Designing an antibody against a Rhodococcus LGFP repeat protein

A tryptophan on a helix stands out in this site, which is otherwise built largely from strands and loops. The target is an LGFP repeat-containing protein from Rhodococcus, and the binder is an antibody Fv with a heavy chain (HC) and a light chain (LC).

Target sequence: MSVEGAVNSSETYAGLEVFECQFERFALEHPWIGRRTGDLMLAPRGGGLLEFQHATVFALPDGGAHEVHGEILAWYLAHGGPSGTLGYPLSNEKRTPTGHGRYNSFEGGTVGWLPGVGAFLMG

Starting design: VH: QVQLVQSGAEVKKPGASVKVSCKAFGYTFTSYYMHWVRQAPGQGLEWVGWILPYSGDTNYAQKFQGRVTMTRDTSISTAYMELSRLRSDDTAVYYCARFAAGSDSSPIWGQGTMVTVSS VL: DIQMTQSPSSVSASVGDRVTIACRASESVFNLLNWYQQRPGKAPQLLIYAADNLESGVPSRFSGSGSGTDFTLTINSLQPEDFATYYCQQLFASPHTFGGGTKLEIK

Here is the predicted structure of the unmutated complex.
Amino acid sequence: MSVEGAVNSSETYAGLEVFECQFERFALEHPWIGRRTGDLMLAPRGGGLLEFQHATVFALPDGGAHEVHGEILAWYLAHGGPSGTLGYPLSNEKRTPTGHGRYNSFEGGTVGWLPGVGAFLMG
Amino acid sequence: QVQLVQSGAEVKKPGASVKVSCKAFGYTFTSYYMHWVRQAPGQGLEWVGWILPYSGDTNYAQKFQGRVTMTRDTSISTAYMELSRLRSDDTAVYYCARFAAGSDSSPIWGQGTMVTVSS
Amino acid sequence: DIQMTQSPSSVSASVGDRVTIACRASESVFNLLNWYQQRPGKAPQLLIYAADNLESGVPSRFSGSGSGTDFTLTINSLQPEDFATYYCQQLFASPHTFGGGTKLEIK
Repeated sequence: MSVEGAVNSSETYAGLEVFECQFERFALEHPWIGRRTGDLMLAPRGGGLLEFQHATVFALPDGGAHEVHGEILAWYLAHGGPSGTLGYPLSNEKRTPTGHGRYNSFEGGTVGWLPGVGAFLMG
Repeated sequence: QVQLVQSGAEVKKPGASVKVSCKAFGYTFTSYYMHWVRQAPGQGLEWVGWILPYSGDTNYAQKFQGRVTMTRDTSISTAYMELSRLRSDDTAVYYCARFAAGSDSSPIWGQGTMVTVSS
Repeated sequence: DIQMTQSPSSVSASVGDRVTIACRASESVFNLLNWYQQRPGKAPQLLIYAADNLESGVPSRFSGSGSGTDFTLTINSLQPEDFATYYCQQLFASPHTFGGGTKLEIK
């Protein structure tokens, strides 16, 4: 006898469990982001996000988890976050080559931050 | 509507100080850097410094270090620039400004404050 | 400090002409370069942000190009209201320096 009914109901919770594991691993690898401060949220295109004390971590089901924090995070969320034209982050926050600023790469472009400017769309 | 309104013109003698105010309207004052730029008569634009109203952190151009002080009062959304030990070559229009590097906010310049330093 | 060299310092042109103004940074500022127009007695007004993005309400005869160290403002088919002084400004690093300006005069 088939178990087709049971498979359908477990698939919904399996998606959330995959993100929980992925974000817990990310937090272990990046202890500076602190403790989680909210529930796992589902996001567009089957992605997820989880808030921590010092960053928010985003992932697509088939992508890596990446953190966004500070003024770049505030800018990103004000412009639609994963639902906006940028889509999901493709990198953690990095220093610019000169060390003058910070940035995150996203599917739809790059958001930078500089002293005296704040967060802005680089390209 | 987003706007920066500056205090009125000042006439000062060499050696005095001047304090120019810049009141912000229509946006979250604490969230954006406030810049000061000056322009001597017939001359180009010269960056003086910035303040971040949230923290009070400042950054000054080297030529003004030790003579300029930028402060703010977040309760009235007002930034201040004080320039001390004035010289005749400090005669200029002083602007406060919010710069933009992306599409999400327009730059805003105050109307300018003429500071005249004459003996 | 990043020096911004603007050229020419002045240009005479006629209504309908095409004018280009150059701005060179002493080190890369990426695309973090703004262009301003300033009329006498007025505060500067933004024309172009991030090297090549036209600010809302600015006529399409204005365009910007360049990245890194070399930037150009182009005005196609000059109009009487375009006779003003133009400045570039880098936003990459403090001090956020301006070019020396280009005065555009009617011939």

Numbering runs sequentially along each chain. All structures and binding outcomes are computed estimates, not measurements. Each mutant is compared with the working design, the best so far.

Problem. Would you expect HC A101T with LC S94Y to help this binder engage the target?

Solution. No, the pair is predicted to hinder engagement. HC A101 rests against target F120, while LC S94 grazes target P115. Both replacements are larger, so crowding is possible, but the mutant has no reliable pose to confirm it.

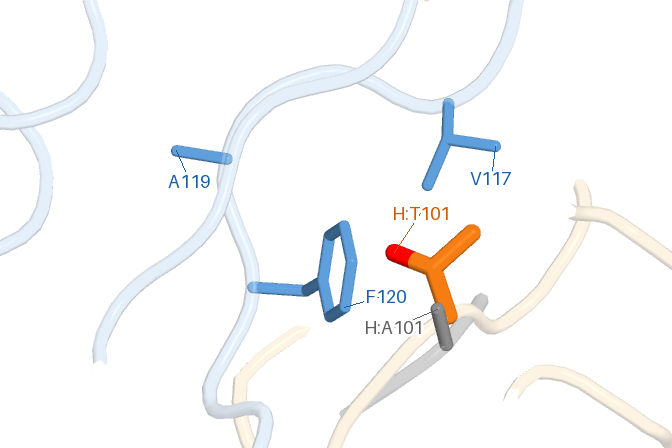
HC A101T laid onto the earlier pose near target V117 and F120, with the old side chain gray, the new one orange and the target blue. These views use one predicted model apiece and draw its polar contacts as dashes; the discussion ignores those that don't recur across predictions.

Problem. In which direction do HC Y33W and LC L32M shift affinity?

Solution. Downward; predicted affinity drops. HC Y33 lies along target P115 through G118, and LC L32 meets target F120. A wider ring or a more flexible chain may fit these surfaces poorly, though the new contacts are uncertain.

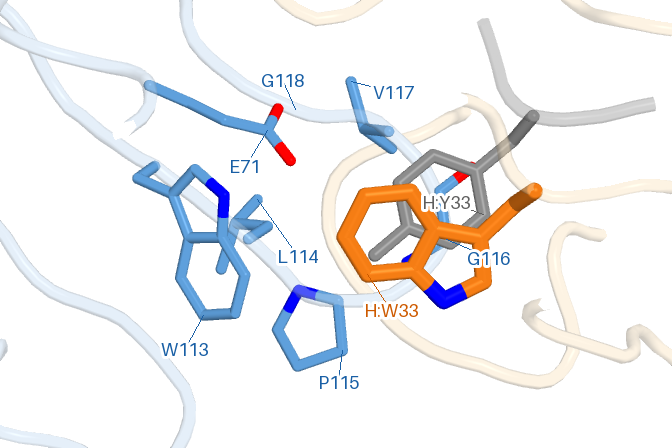
HC Y33W beside target E71 and P115 through G118.

Problem. True or false: with HC W50T and HC D104S, the binder no longer matches the working design.

Solution. True, it is expected to bind less well. HC W50 covers target P115 and G116, while HC D104 hydrogen-bonds to target W75 and touches target H79. The mutant cannot be placed confidently, but shorter side chains plausibly fall short of these partners.

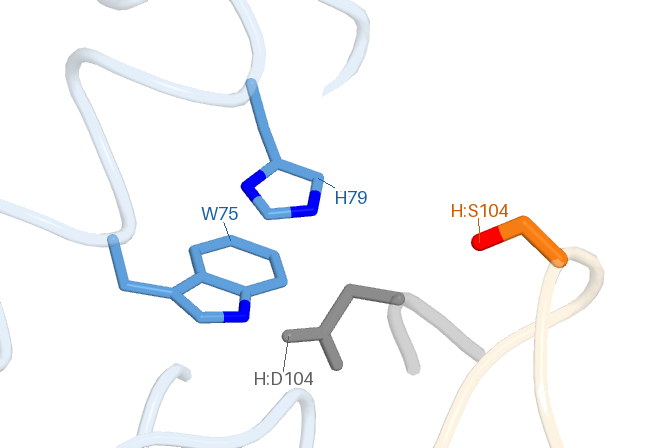
HC D104S laid onto the earlier pose, with target W75 and H79.

Problem. Tell me plainly whether LC F30E with LC F92L helps or harms binding.

Solution. It helps, by prediction. LC F30 has no steady contact, whereas glutamate hydrogen-bonds to both the side chain and backbone of target T98. A carboxylate suits such hydroxyl and amide donors. LC L92 keeps the phenylalanine's contacts with target T98 and H100. Elsewhere, HC D104 gains contact with target F120 and a bond to the target L121 backbone, while HC W50 leaves target P115. Neither substitution can be credited alone, and both enter the working design.

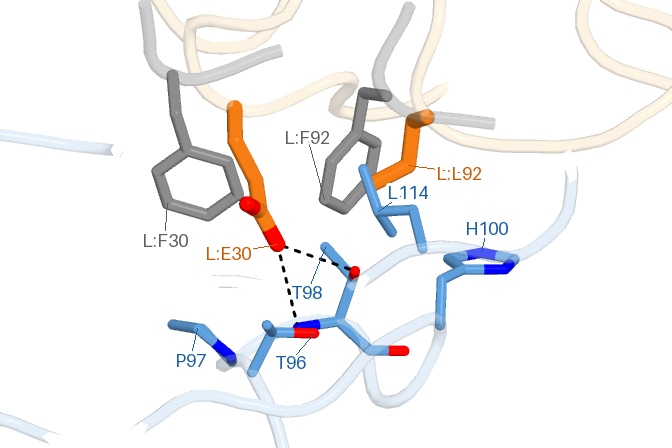
LC F30E and LC F92L with target T96, T98 and H100.

Problem. Evaluate HC D104L with LC L92F: better binder, worse binder, or equivalent?

Solution. A far worse binder, as modelled. Leucine's side chain cannot hydrogen-bond, and HC D104 bonds to target W75 and the L121 backbone. LC L92F also restores bulk beside target T98 and H100. Without a trustworthy pose, either explanation remains an inference.

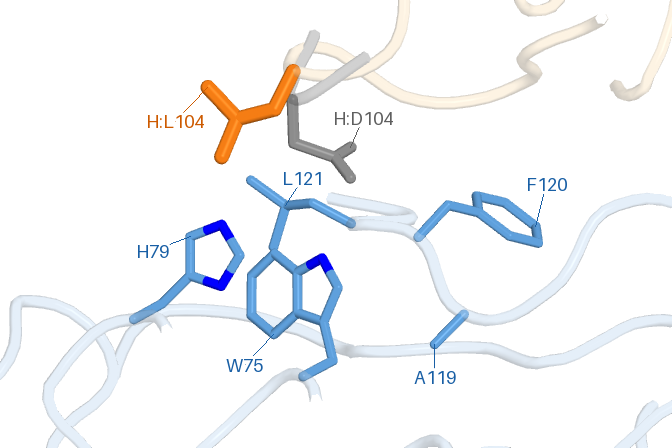
HC D104L laid onto the earlier pose, with target W75, F120 and L121.

Problem. Would you expect HC S103P with LC L32F to help engagement?

Solution. Yes, the pair is predicted to help. HC S103 only brushes target L121, but proline settles against it. LC F32 keeps the leucine's contacts with target L114 and F120 and adds M122. Fuller coverage of these hydrophobic strands probably contributes. LC L91 also gains target V117, and LC H96 bonds to the target P115 backbone. Both substitutions are carried forward.

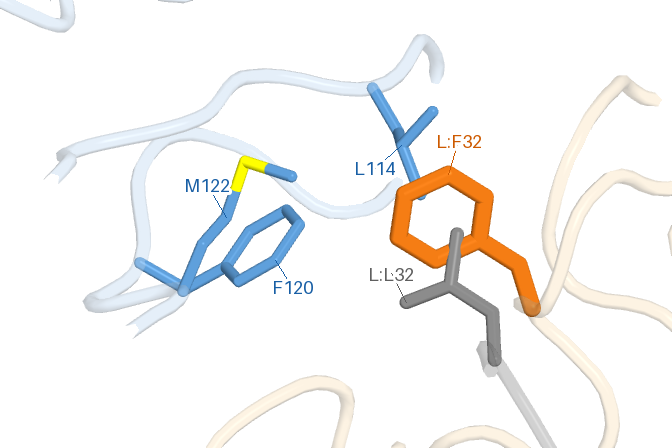
LC L32F with target L114, F120 and M122.

Problem. Predict the direction in which HC P103S and LC E30F shift affinity.

Solution. Downward; computed affinity falls steeply. Serine loosens the proline's contact with target L121. LC F30 still touches target T98 but lacks the glutamate's hydrogen bonds, which in the working design reach both target T96 and T98. HC D104 also loses packing against target F120 and L121, suggesting that both chains hold less snugly.

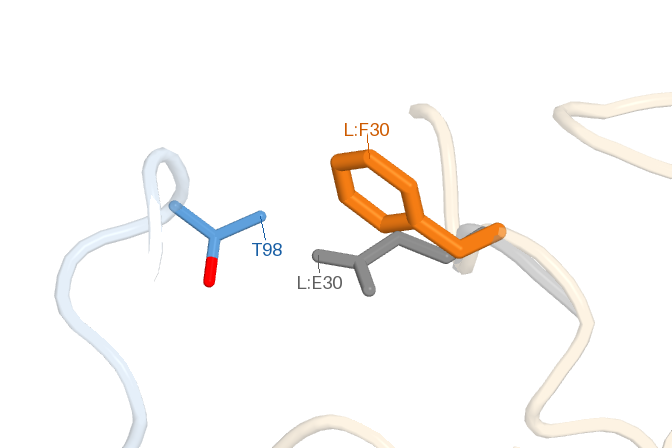
LC E30F beside target T98, with the old binder laid onto the new pose.

Problem. True or false: with HC A101T and LC E30F, the binder no longer matches the working design.

Solution. True, predicted binding is much weaker. The LC E30 bonds to target T96 and T98 vanish again. HC T101 meets target V117 instead of F120, and HC D104 loses its bond to target W75. Two large losses sharing LC E30F point toward the glutamate's importance, without isolating it.

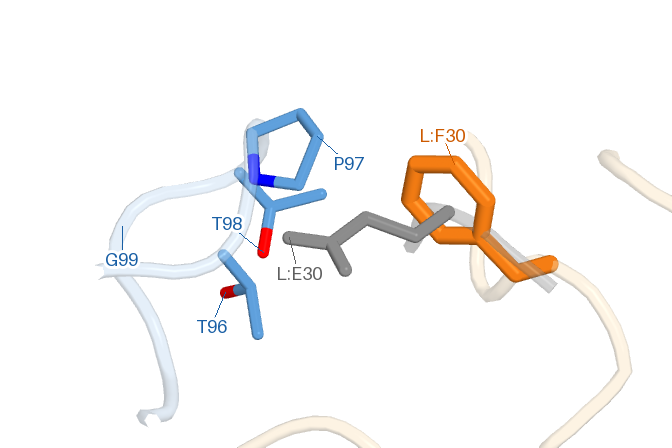
LC E30F with target T96 through G99.

Problem. Tell me plainly whether HC S105I with LC H96F helps or harms binding.

Solution. It harms predicted binding severely. HC S105 has no stable target contact, but LC H96 bonds to the target P115 backbone, which a phenyl ring cannot do. That loss is a plausible cause, though no dependable pose emerges.

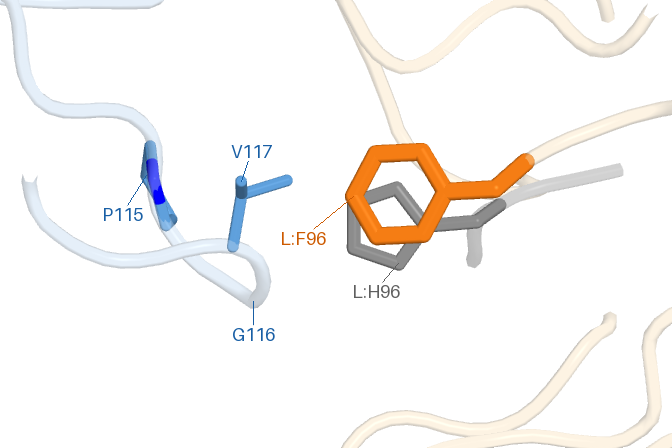
LC H96F with target P115, G116 and V117.

Problem. Evaluate LC E30W with LC L92S: better, worse, or equivalent?

Solution. A worse binder, as computed. LC W30 lies against target T96, P97 and M122 but forfeits the glutamate's hydrogen bonds. LC S92 trades packing against target T98 and H100 for a bond to T98, and LC E27 gains one to target H100. These additions apparently do not repay the losses.

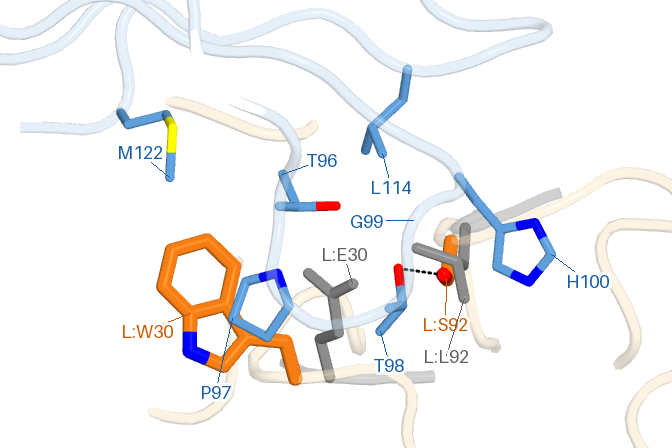
LC E30W and LC L92S with target T96, P97, T98, H100 and M122.

Problem. Would you expect HC P107G with LC L92F to help engagement?

Solution. No, engagement is expected to weaken. Neither residue at HC 107 contacts the target steadily, though glycine may loosen the loop. LC F92 still meets target T98 and H100, but LC E30 loses its bonds to target T96 and the T98 backbone, and LC A93 leaves target H100. The larger ring may disturb its neighbours.

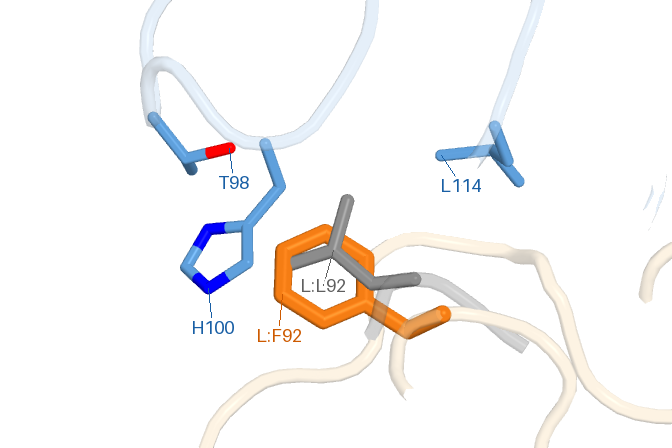
LC L92F with target T98, H100 and L114.

Problem. In which direction do HC W50N and LC A93H shift affinity?

Solution. Downward; predicted affinity drops sharply. HC W50 rests on target G116, and LC A93 on target H100. Glycine leaves its backbone open to a broad ring, which asparagine lacks, while histidine may overfill the alanine's space. The mutant's pose is too uncertain to check either idea.

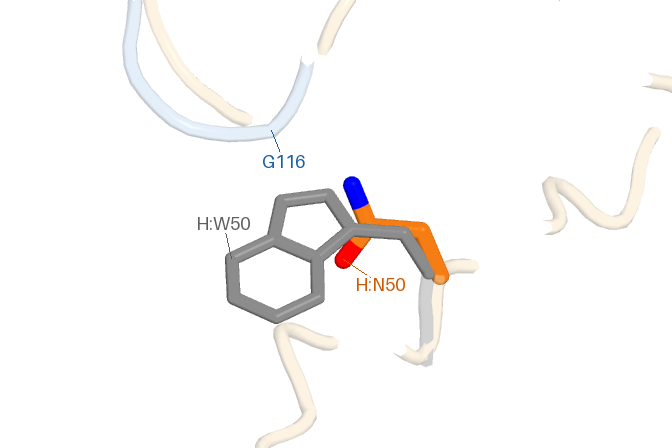
HC W50N laid onto the earlier pose beside target G116.

Problem. True or false: with HC F99N and LC L92F, the binder no longer matches the working design.

Solution. True, modelled binding is far poorer. HC F99 has no steady target contact, and asparagine only skims target G116 and V117. LC F92 retains target T98 and H100. However, the pose shifts: HC A101 and D104 leave target F120, and HC P103 leaves target L121. HC F99 may therefore support its loop from within.

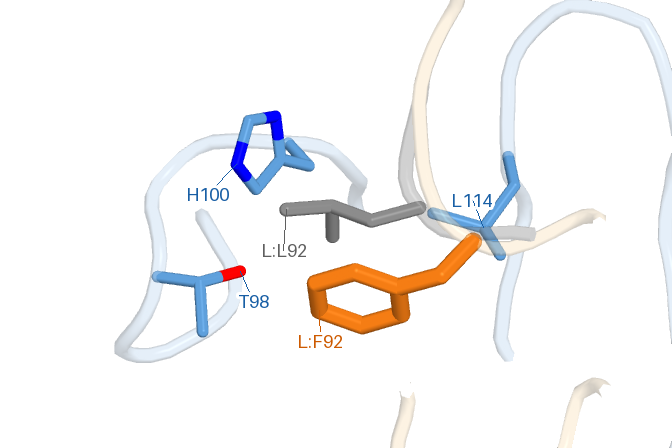
LC L92F near target T98, H100 and L114.

Problem. Tell me plainly whether HC Y33L with HC D104V helps or harms binding.

Solution. It harms predicted binding greatly. In the working design, HC Y33 hydrogen-bonds to target E71 and covers target G116 through G118, while HC D104 bonds to target W75 and the L121 backbone. No reliable pose results, but neither new side chain can form hydrogen bonds, which likely matters.

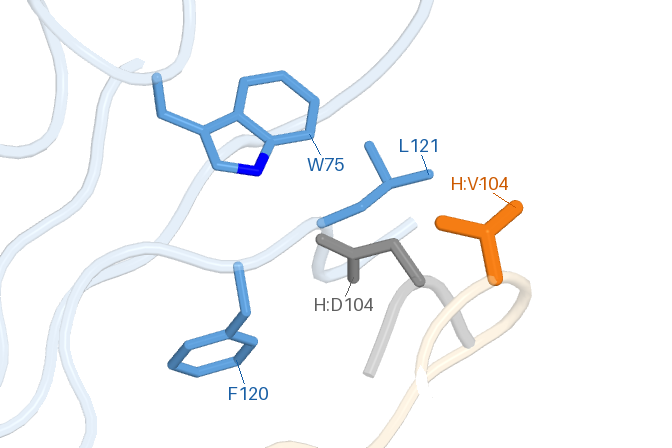
HC D104V laid onto the earlier pose, with target W75, F120 and L121.

Problem. Evaluate HC L52S with LC L92F: better, worse, or equivalent?

Solution. A far worse binder, by prediction. HC 52 goes from no steady contact to grazing target E71, which explains little. LC F92 keeps target H100 but loses T98. Once again LC E30 loses its bonds to target T96 and the T98 backbone, and LC A93 leaves target H100. This repetition suggests that leucine fits better at LC 92, although that substitution is never tested alone.

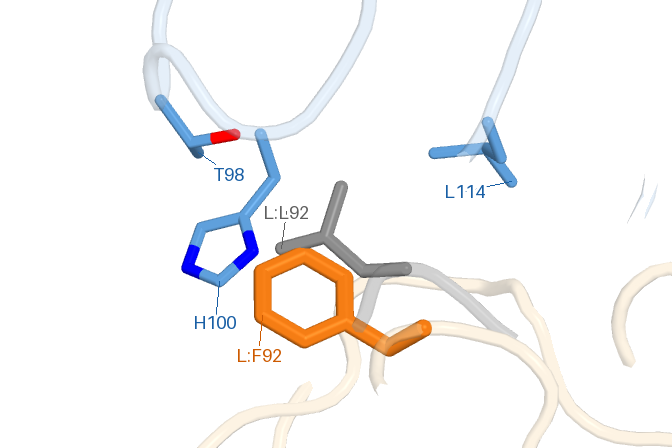
LC L92F beside target T98, H100 and L114.

The best design overall carries HC S103P, LC F30E, LC L32F and LC F92L. It is predicted to bind far better than the start, with moderate confidence in its modelled interface.

Final design: VH: QVQLVQSGAEVKKPGASVKVSCKAFGYTFTSYYMHWVRQAPGQGLEWVGWILPYSGDTNYAQKFQGRVTMTRDTSISTAYMELSRLRSDDTAVYYCARFAAGPDSSPIWGQGTMVTVSS VL: DIQMTQSPSSVSASVGDRVTIACRASESVENFLNWYQQRPGKAPQLLIYAADNLESGVPSRFSGSGSGTDFTLTINSLQPEDFATYYCQQLLASPHTFGGGTKLEIK

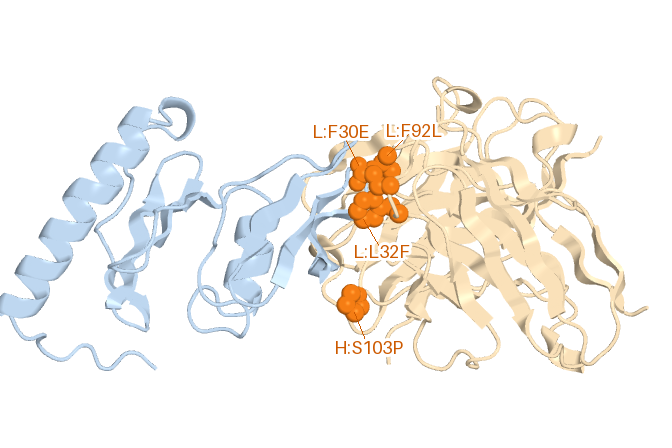
The final complex, with the target pale blue, the binder pale orange and the substituted side chains as orange spheres.

The predictions favor a binder that meets the target's threonine loop with hydrogen bonds and its strands with hydrophobic surface. At the loop, that means glutamate at LC 30 for target T96 and T98, with leucine at LC 92 and alanine at LC 93 beside target H100. On the strands, it means phenylalanine at LC 32 over target L114, F120 and M122, alanine at HC 101 against target F120, proline at HC 103 against target L121, and leucine at LC 91 against target V117.

They also favor keeping aspartate at HC 104 for target W75 and the L121 backbone, aromatic HC Y33 and W50 around target G116, and HC H35 and LC H96 for backbone bonds to target G116 and P115, respectively. They disfavor replacing hydrogen-bonding side chains with hydrophobic ones, adding bulk at HC 101, LC 92 or LC 93, and shrinking HC W50 or F99. Because the substitutions come in pairs, each single-position preference remains an inference.